An isoleucine on one of the target's helices was the landmark of this site, with three side chains of the starting nanobody gathered around it. The target was a DUF3572 domain-containing protein from Alphaproteobacteria, and the binder was a 113-residue VHH.

Target sequence: MKAEEAETIAIRALAFIASDPEALNGFLRMTGIAPETLAPRAGDPEILGGVLDFLLGNESRLLAFSESEGLDPRLPAAARRALPGADIGDEWSGA

Starting binder: EVQLVESGGGVVQPGGSLRLSCVASRITSRPPIVAWYRQTPGNQRDWLATIILDSVTFYADSVKGRFTVSRDNAKNTVYLQMNSLRPEDTALYYCRDEVRDYWGQGTLVTVSS

Folding the sequences together gives this model.
């Protein structure tokens, strides 16, 4: 998956969780991010990667997102791997 | 190269309204996440509003209910509609491409009698 396609999927995912108050609150609680901090950072690769991590950690939301966007439910995981902050650059952790 | 150009600033009376425009010039795709900021003398830039894609919006508490961000896809333009303006809204207003981290040059809004 190209970086541009992955970025687009992540932005669509961000819009999806932001339009659902329960999902948005869940994401903010999981990350510890204040609502006023999220919006001005919405384009940061770490935020976009975190949004995909949030979806990938909840099968029900992942399927709902994929259905809403008409996407293959495997694409969010592929998008996560193509964004910074996956396991790509974290050699020191041994993971 | 992406350039963002703000326009629509000017002098307006308290209680008045003003619409700012942010145009993304001569690029292959529209910025998917655009935000508005303002800066007063001696202070950092304050975030005001963000639009994600076509319709998902966020607002800072200081402007919620008075400012509206929107997008016109046909014109590749993001707007900030500012209503019920007050002297404390006087500032230099910027739009920013949140993904590419590009800023415009700013447009000045002065709210004064």
């Amino acid at each position: 998956m190209k970086a541009e396609e992955a970025e687009t999927i992540a932005i669509r995912a961000l819009a999806f969780i932001a339009s659902d108050p329960e999902a948005l609150n869940g994401f903010l609680r999981m990350t510890g991010i204040a609502p006023e901090t999220l919006a001005p950072r919405a384009g940061d690769p770490e935020i976009l990667g975190g949004v995909l991590d949030f979806l990938l950690g909840n099968e029900s939301r992942l399927l709902a997102f994929s259905e809403s966007e008409g996407l293959d439910p495997r694409l969010p995981a592929a998008a996560r791997r193509a964004l910074p902050g996956a396991d790509i650059g974290d050699e020191w952790s041994g993971a | 190269e992406v350039q963002l150009v703000e326009s629509g600033g000017g002098v307006v009376q308290p209680g008045g309204s003003l619409r700012l425009s942010c145009v993304a010039s001569r690029i292959t795709s529209r910025p998917p996440i655009v935000a508005w900021y303002r800066q007063t003398p001696g202070n950092q830039r304050d975030w005001l509003a963000t639009i994600i894609l076509d319709s998902v919006t966020f607002y800072a508490d200081s402007v919620k209910g008075r400012f509206t961000v929107s997008r016109d896809n046909a014109k590749n333009t993001v707007y900030l509609q500012m209503n019920s303006l007050r002297p404390e809204d006087t500032a230099l207003y910027y739009c920013r491409d949140e993904v590419r981290d590009y800023w415009g040059q700013g447009t000045l809004v002065t709210v004064s009698s």

Every structure and binding change here was computed, not measured. Numbering runs sequentially along each chain, without an antibody scheme. All mutations were made in the binder, each time on the best design so far, which I call the baseline.

The first design was I33T, at a CDR1 residue that rested against that landmark, target I11, and against target A42. With I33T, the binder likely ranked far below the baseline. No reliable pose emerged, but a smaller, more polar side chain probably covered this hydrophobic spot poorly.

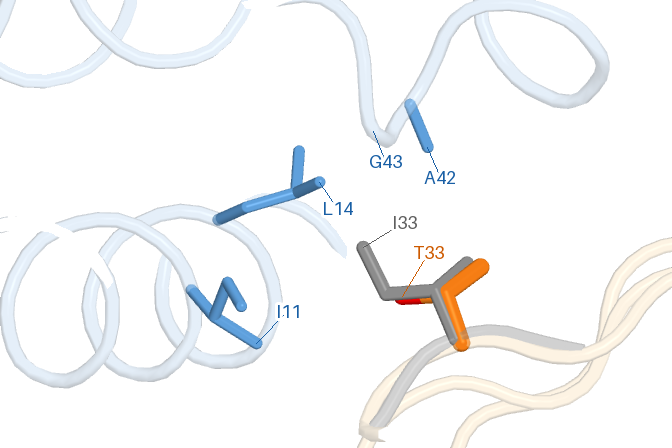
I33T laid onto the earlier pose, with the old side chain gray, the new one orange and target I11, L14, A42 and G43 blue. Here and below, any dashes link polar atoms that lie close in one sampled model; the text counts only contacts that most of the models share.

T50D+L53V+V56Y changed three CDR2 residues. T50 had hydrogen-bonded to the backbone of target A39, L53 had touched target I11 and R12, and V56 had covered target A15. Predicted binding worsened sharply. The binder could not be placed with confidence, and the blame could not be assigned to any one mutation.

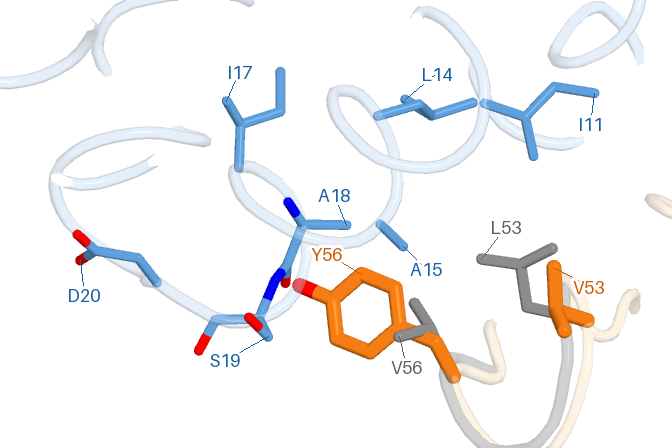
L53V and V56Y laid onto the earlier pose, near target I11, L14, A15 and A18.

P32L replaced a CDR1 proline that lay against target I11. It seemed favorable to modelled binding and entered the baseline. Leucine kept that contact and also reached target T8, one helical turn away, probably burying more nonpolar surface.

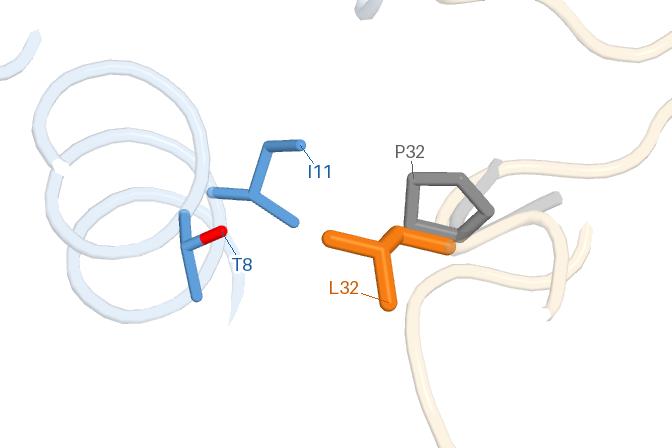
P32L beside target T8 and I11.

R100L replaced a CDR3 arginine that formed a salt bridge with target E7 in this baseline. Once it was introduced, the nanobody was predicted to be a weaker binder. Leucine found no lasting contact, and a purely hydrophobic group may have been ill suited to this acidic neighborhood.

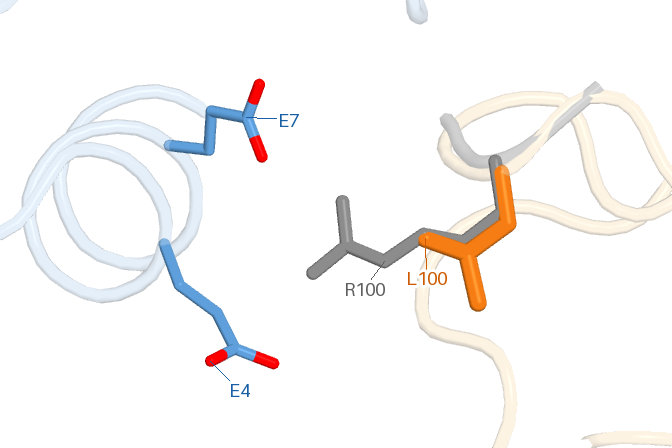
R100L with target E4 and E7.

R100H put histidine in place of the same salt-bridging arginine. The computed interaction kept the strength of the baseline, and arginine stayed. Histidine only grazed target E7, while the bond from binder T50 to target A39, which came and went between models, reappeared. The salt bridge itself therefore looked dispensable.

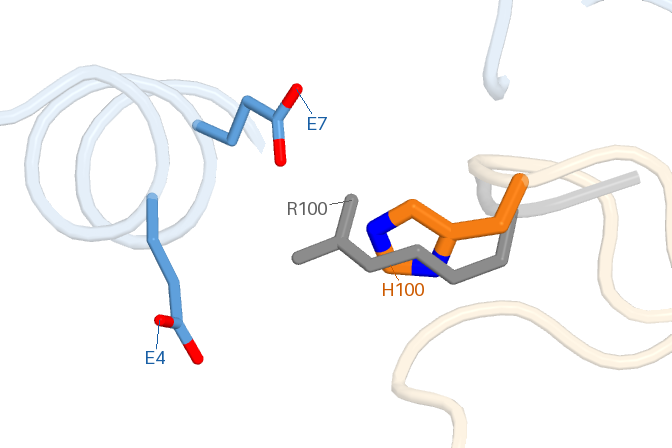
R100H with target E4 and E7.

V56N put an amide where valine had covered target A15. With it, the binder likely ranked below the baseline. Asparagine still touched that alanine, so the cost may have come from partly burying a polar group against a methyl that could not hydrogen-bond to it.

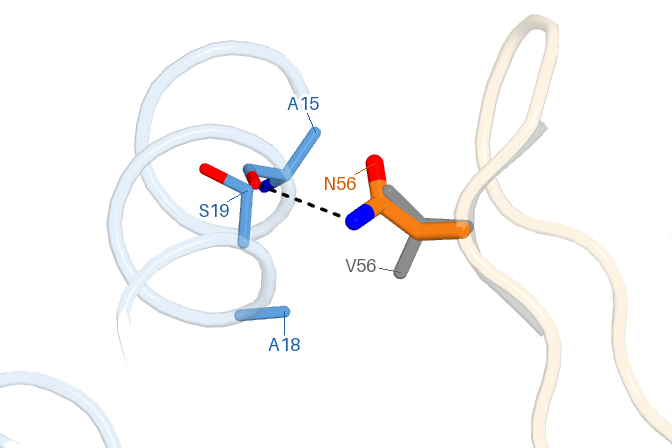
V56N near target A15, A18 and S19.

F58W enlarged a CDR2 ring that sat against target A18 and A39. Predicted binding improved, and the mutation was carried forward. Tryptophan kept both contacts and added target L38. Alanines leave room above a helix, and the broader indole probably filled that space better.

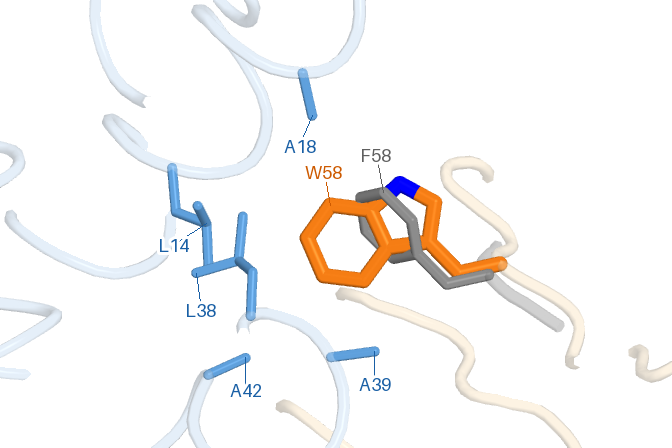
F58W among target L14, A18, L38, A39 and A42.

I33L+W58F+V99N involved all three CDRs. I33 had contacted target I11 and A42, W58 had spanned target A18, L38 and A39, and V99 had brushed target E7, I11 and G43. The combination seemed unfavorable to computed binding. L33 kept its partners, N99 hydrogen-bonded to target E7 and leaned on I11, and binder L53 picked up target A15. However, F58 lost target L38 and binder R100 lost its salt bridge. Given the previous design, giving up tryptophan plausibly explained some of the decline.

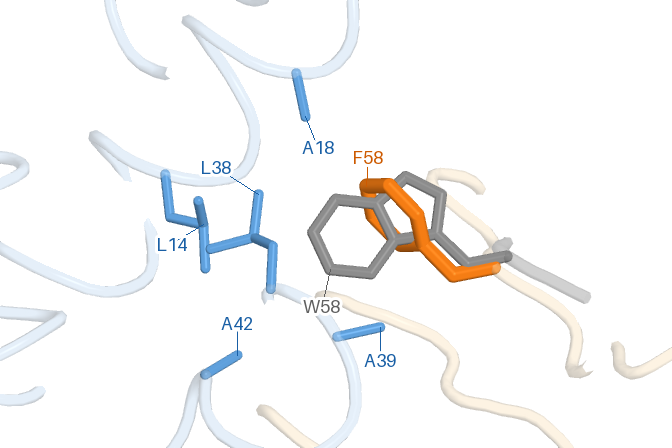
W58F among target L14, A18, L38, A39 and A42.

I52P altered the CDR2 residue that pressed against target L14. With proline there, the nanobody was expected to be a much weaker binder, and it had no dependable pose. Proline may have both shortened the hydrophobic reach and distorted the local backbone.

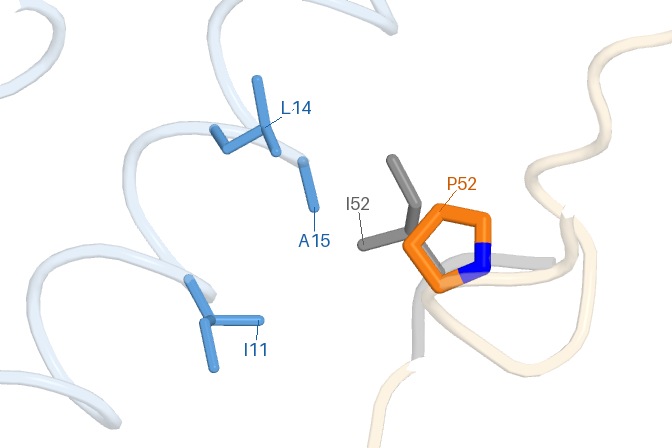
I52P laid onto the earlier pose, near target I11, L14 and A15.

L32F placed a ring where leucine had touched target T8 and I11. The modelled interaction lost strength against the baseline. Phenylalanine met the same two residues, so the contacts did not explain the loss, though a rigid ring may have fitted less snugly.

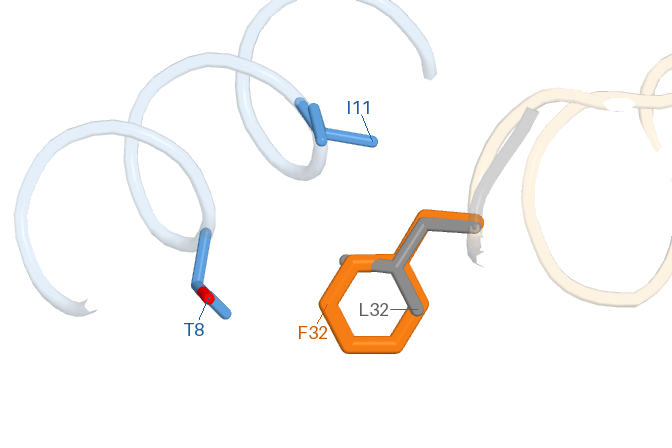
L32F beside target T8 and I11.

V34Y+S55R+E98Q changed two residues with no consistent target contact, plus E98 in CDR3, which had skimmed target P40 and G43. With these mutations, the binder likely ranked above the baseline, and all three were kept. Y34 still made no steady contact. R55 formed a salt bridge with target E69, although it also sat near the positive target R12. Q98 lay against target P40 and hydrogen-bonded to the backbone of A39 and A42, and binder T50 regained its bond to target A39. Either the new charge pair or the neutral, better-seated residue at 98 could have helped, but this design did not separate the three mutations.

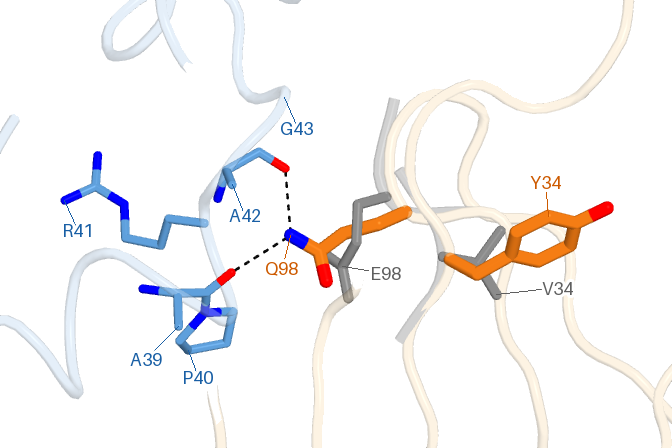
E98Q and V34Y with target A39, P40, R41, A42 and G43.

Q98V replaced the glutamine that had just engaged target A39, P40 and A42. Predicted binding worsened. Valine made only glancing contact with target P40, A42 and G43, and a new hydrogen bond from binder R96 to the backbone of target P40 did not make up for it. The short, beta-branched side chain probably lacked the reach to pack there.

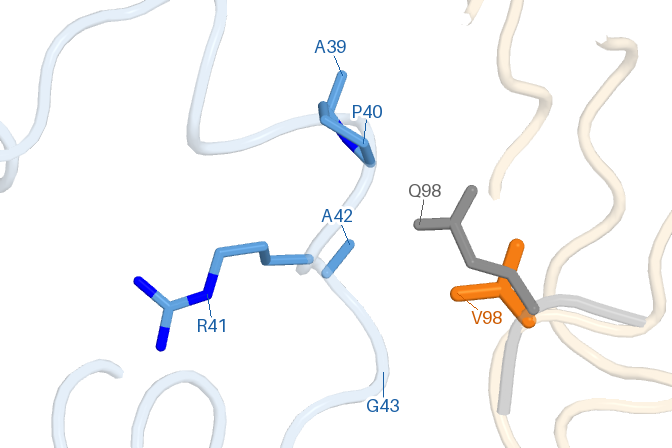
Q98V with target residues A39 through G43.

S29N changed a CDR1 serine that hydrogen-bonded to target E4. It seemed inconsequential for predicted binding and was not kept. Asparagine hardly reached that glutamate, suggesting that this peripheral bond contributed little.

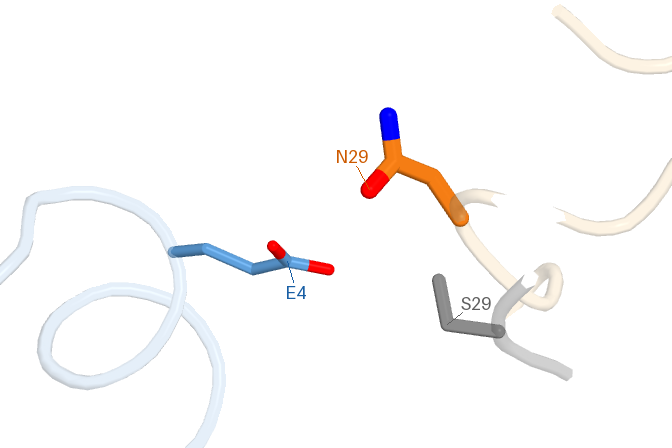
S29N beside target E4.

T50Y+I52M+V99D replaced the threonine bonded to target A39, the isoleucine on target L14, and the valine lightly touching target E7, I11 and G43. Once these went in, the nanobody became a far weaker binder in the prediction, with no trustworthy pose. Crowding by tyrosine, a poor methionine fit, and repulsion between aspartate and target E7 were all possible causes.

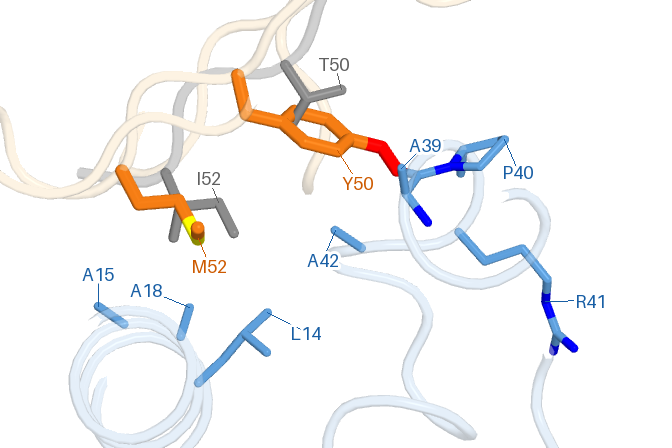
T50Y and I52M near target L14, A18, A39 and A42.

I52F put an aromatic ring in place of the isoleucine against target L14. The computed interaction lost a great deal of strength against the baseline. Phenylalanine touched target L14 and A42, binder W58 reached target L24, and binder R96 bonded to the backbone of target P40. Meanwhile, binder S29 and T50 lost their hydrogen bonds. Such scattered changes suggested that the bulky ring had pushed the binder into a poorer seat.

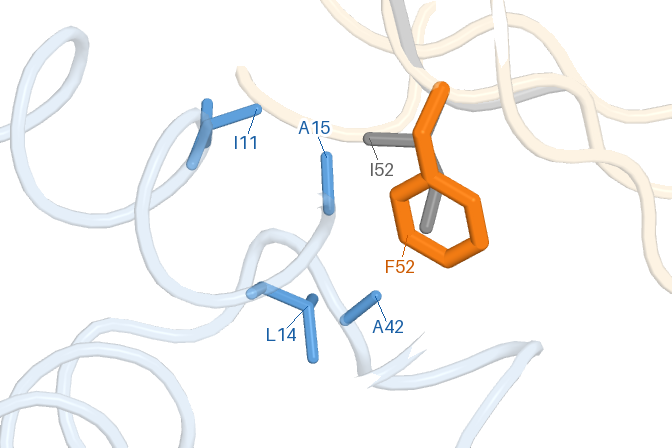
I52F among target I11, L14, A15 and A42.

Q98L revisited the glutamine that lay on target P40 and bonded to the neighboring backbone. The binder likely ranked alongside the baseline, and glutamine stayed. Leucine lost both hydrogen bonds but still sat against the proline. Taken with valine, this implied that packing on target P40 mattered more than those bonds.

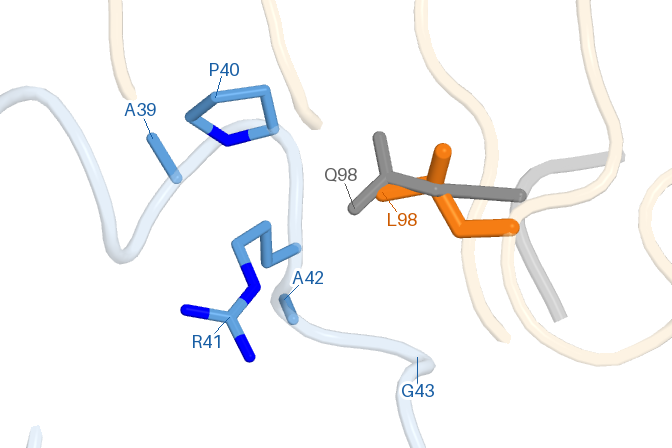
Q98L with target residues A39 through G43.

V99Q lengthened the residue that brushed target E7, I11 and G43. Predicted binding held, leaving the baseline unchanged. Glutamine hydrogen-bonded to target E7 and settled against I11, but the cost of ordering and desolvating a flexible amide may have cancelled the benefit.

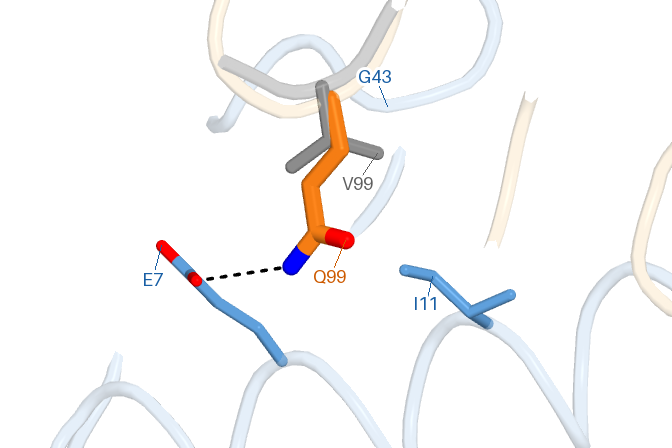
V99Q near target E7, I11 and G43.

The best design overall was P32L+V34Y+S55R+F58W+E98Q. It had a confidently modelled interface and was predicted to bind far better than the starting nanobody.

Final binder: EVQLVESGGGVVQPGGSLRLSCVASRITSRPLIYAWYRQTPGNQRDWLATIILDRVTWYADSVKGRFTVSRDNAKNTVYLQMNSLRPEDTALYYCRDQVRDYWGQGTLVTVSS

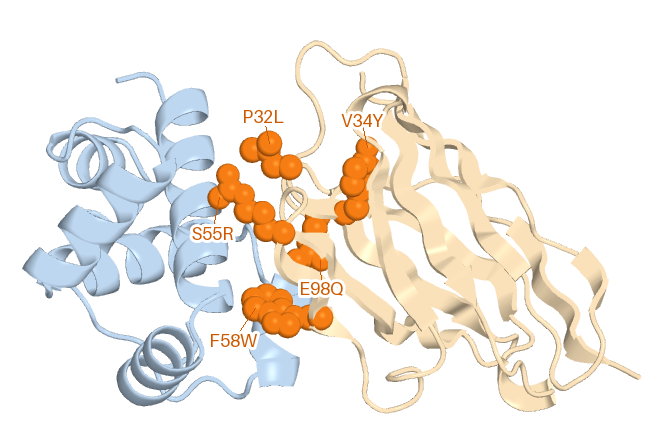
The whole final complex, with the target pale blue, the binder pale orange and the side chains that differ from the start as orange spheres.

The predictions favored a closely fitted hydrophobic surface over the target's helix from T8 to A18 and its stretch from L38 to A42. Binder L32, I33 and L53 surrounded target I11, binder I52 met target L14, and binder V56 covered target A15 and A18. Leucine did best of those tried at binder position 32, and tryptophan at 58, where it reached target L38. Position 98 favored a neutral side chain long enough to lie on target P40, either glutamine or leucine. Binder W47 and T50 also engaged target A39, and binder R55 paired with target E69, but neither these nor L53 were tested alone.

The predictions argued against polar replacements at binder positions 33 and 56, phenylalanine at 32, valine at 98, leucine at 100, and especially proline or phenylalanine at 52. Polar contacts with target E4 and E7 could be gained or lost with little predicted effect, so the fit of the nonpolar core appeared to matter most.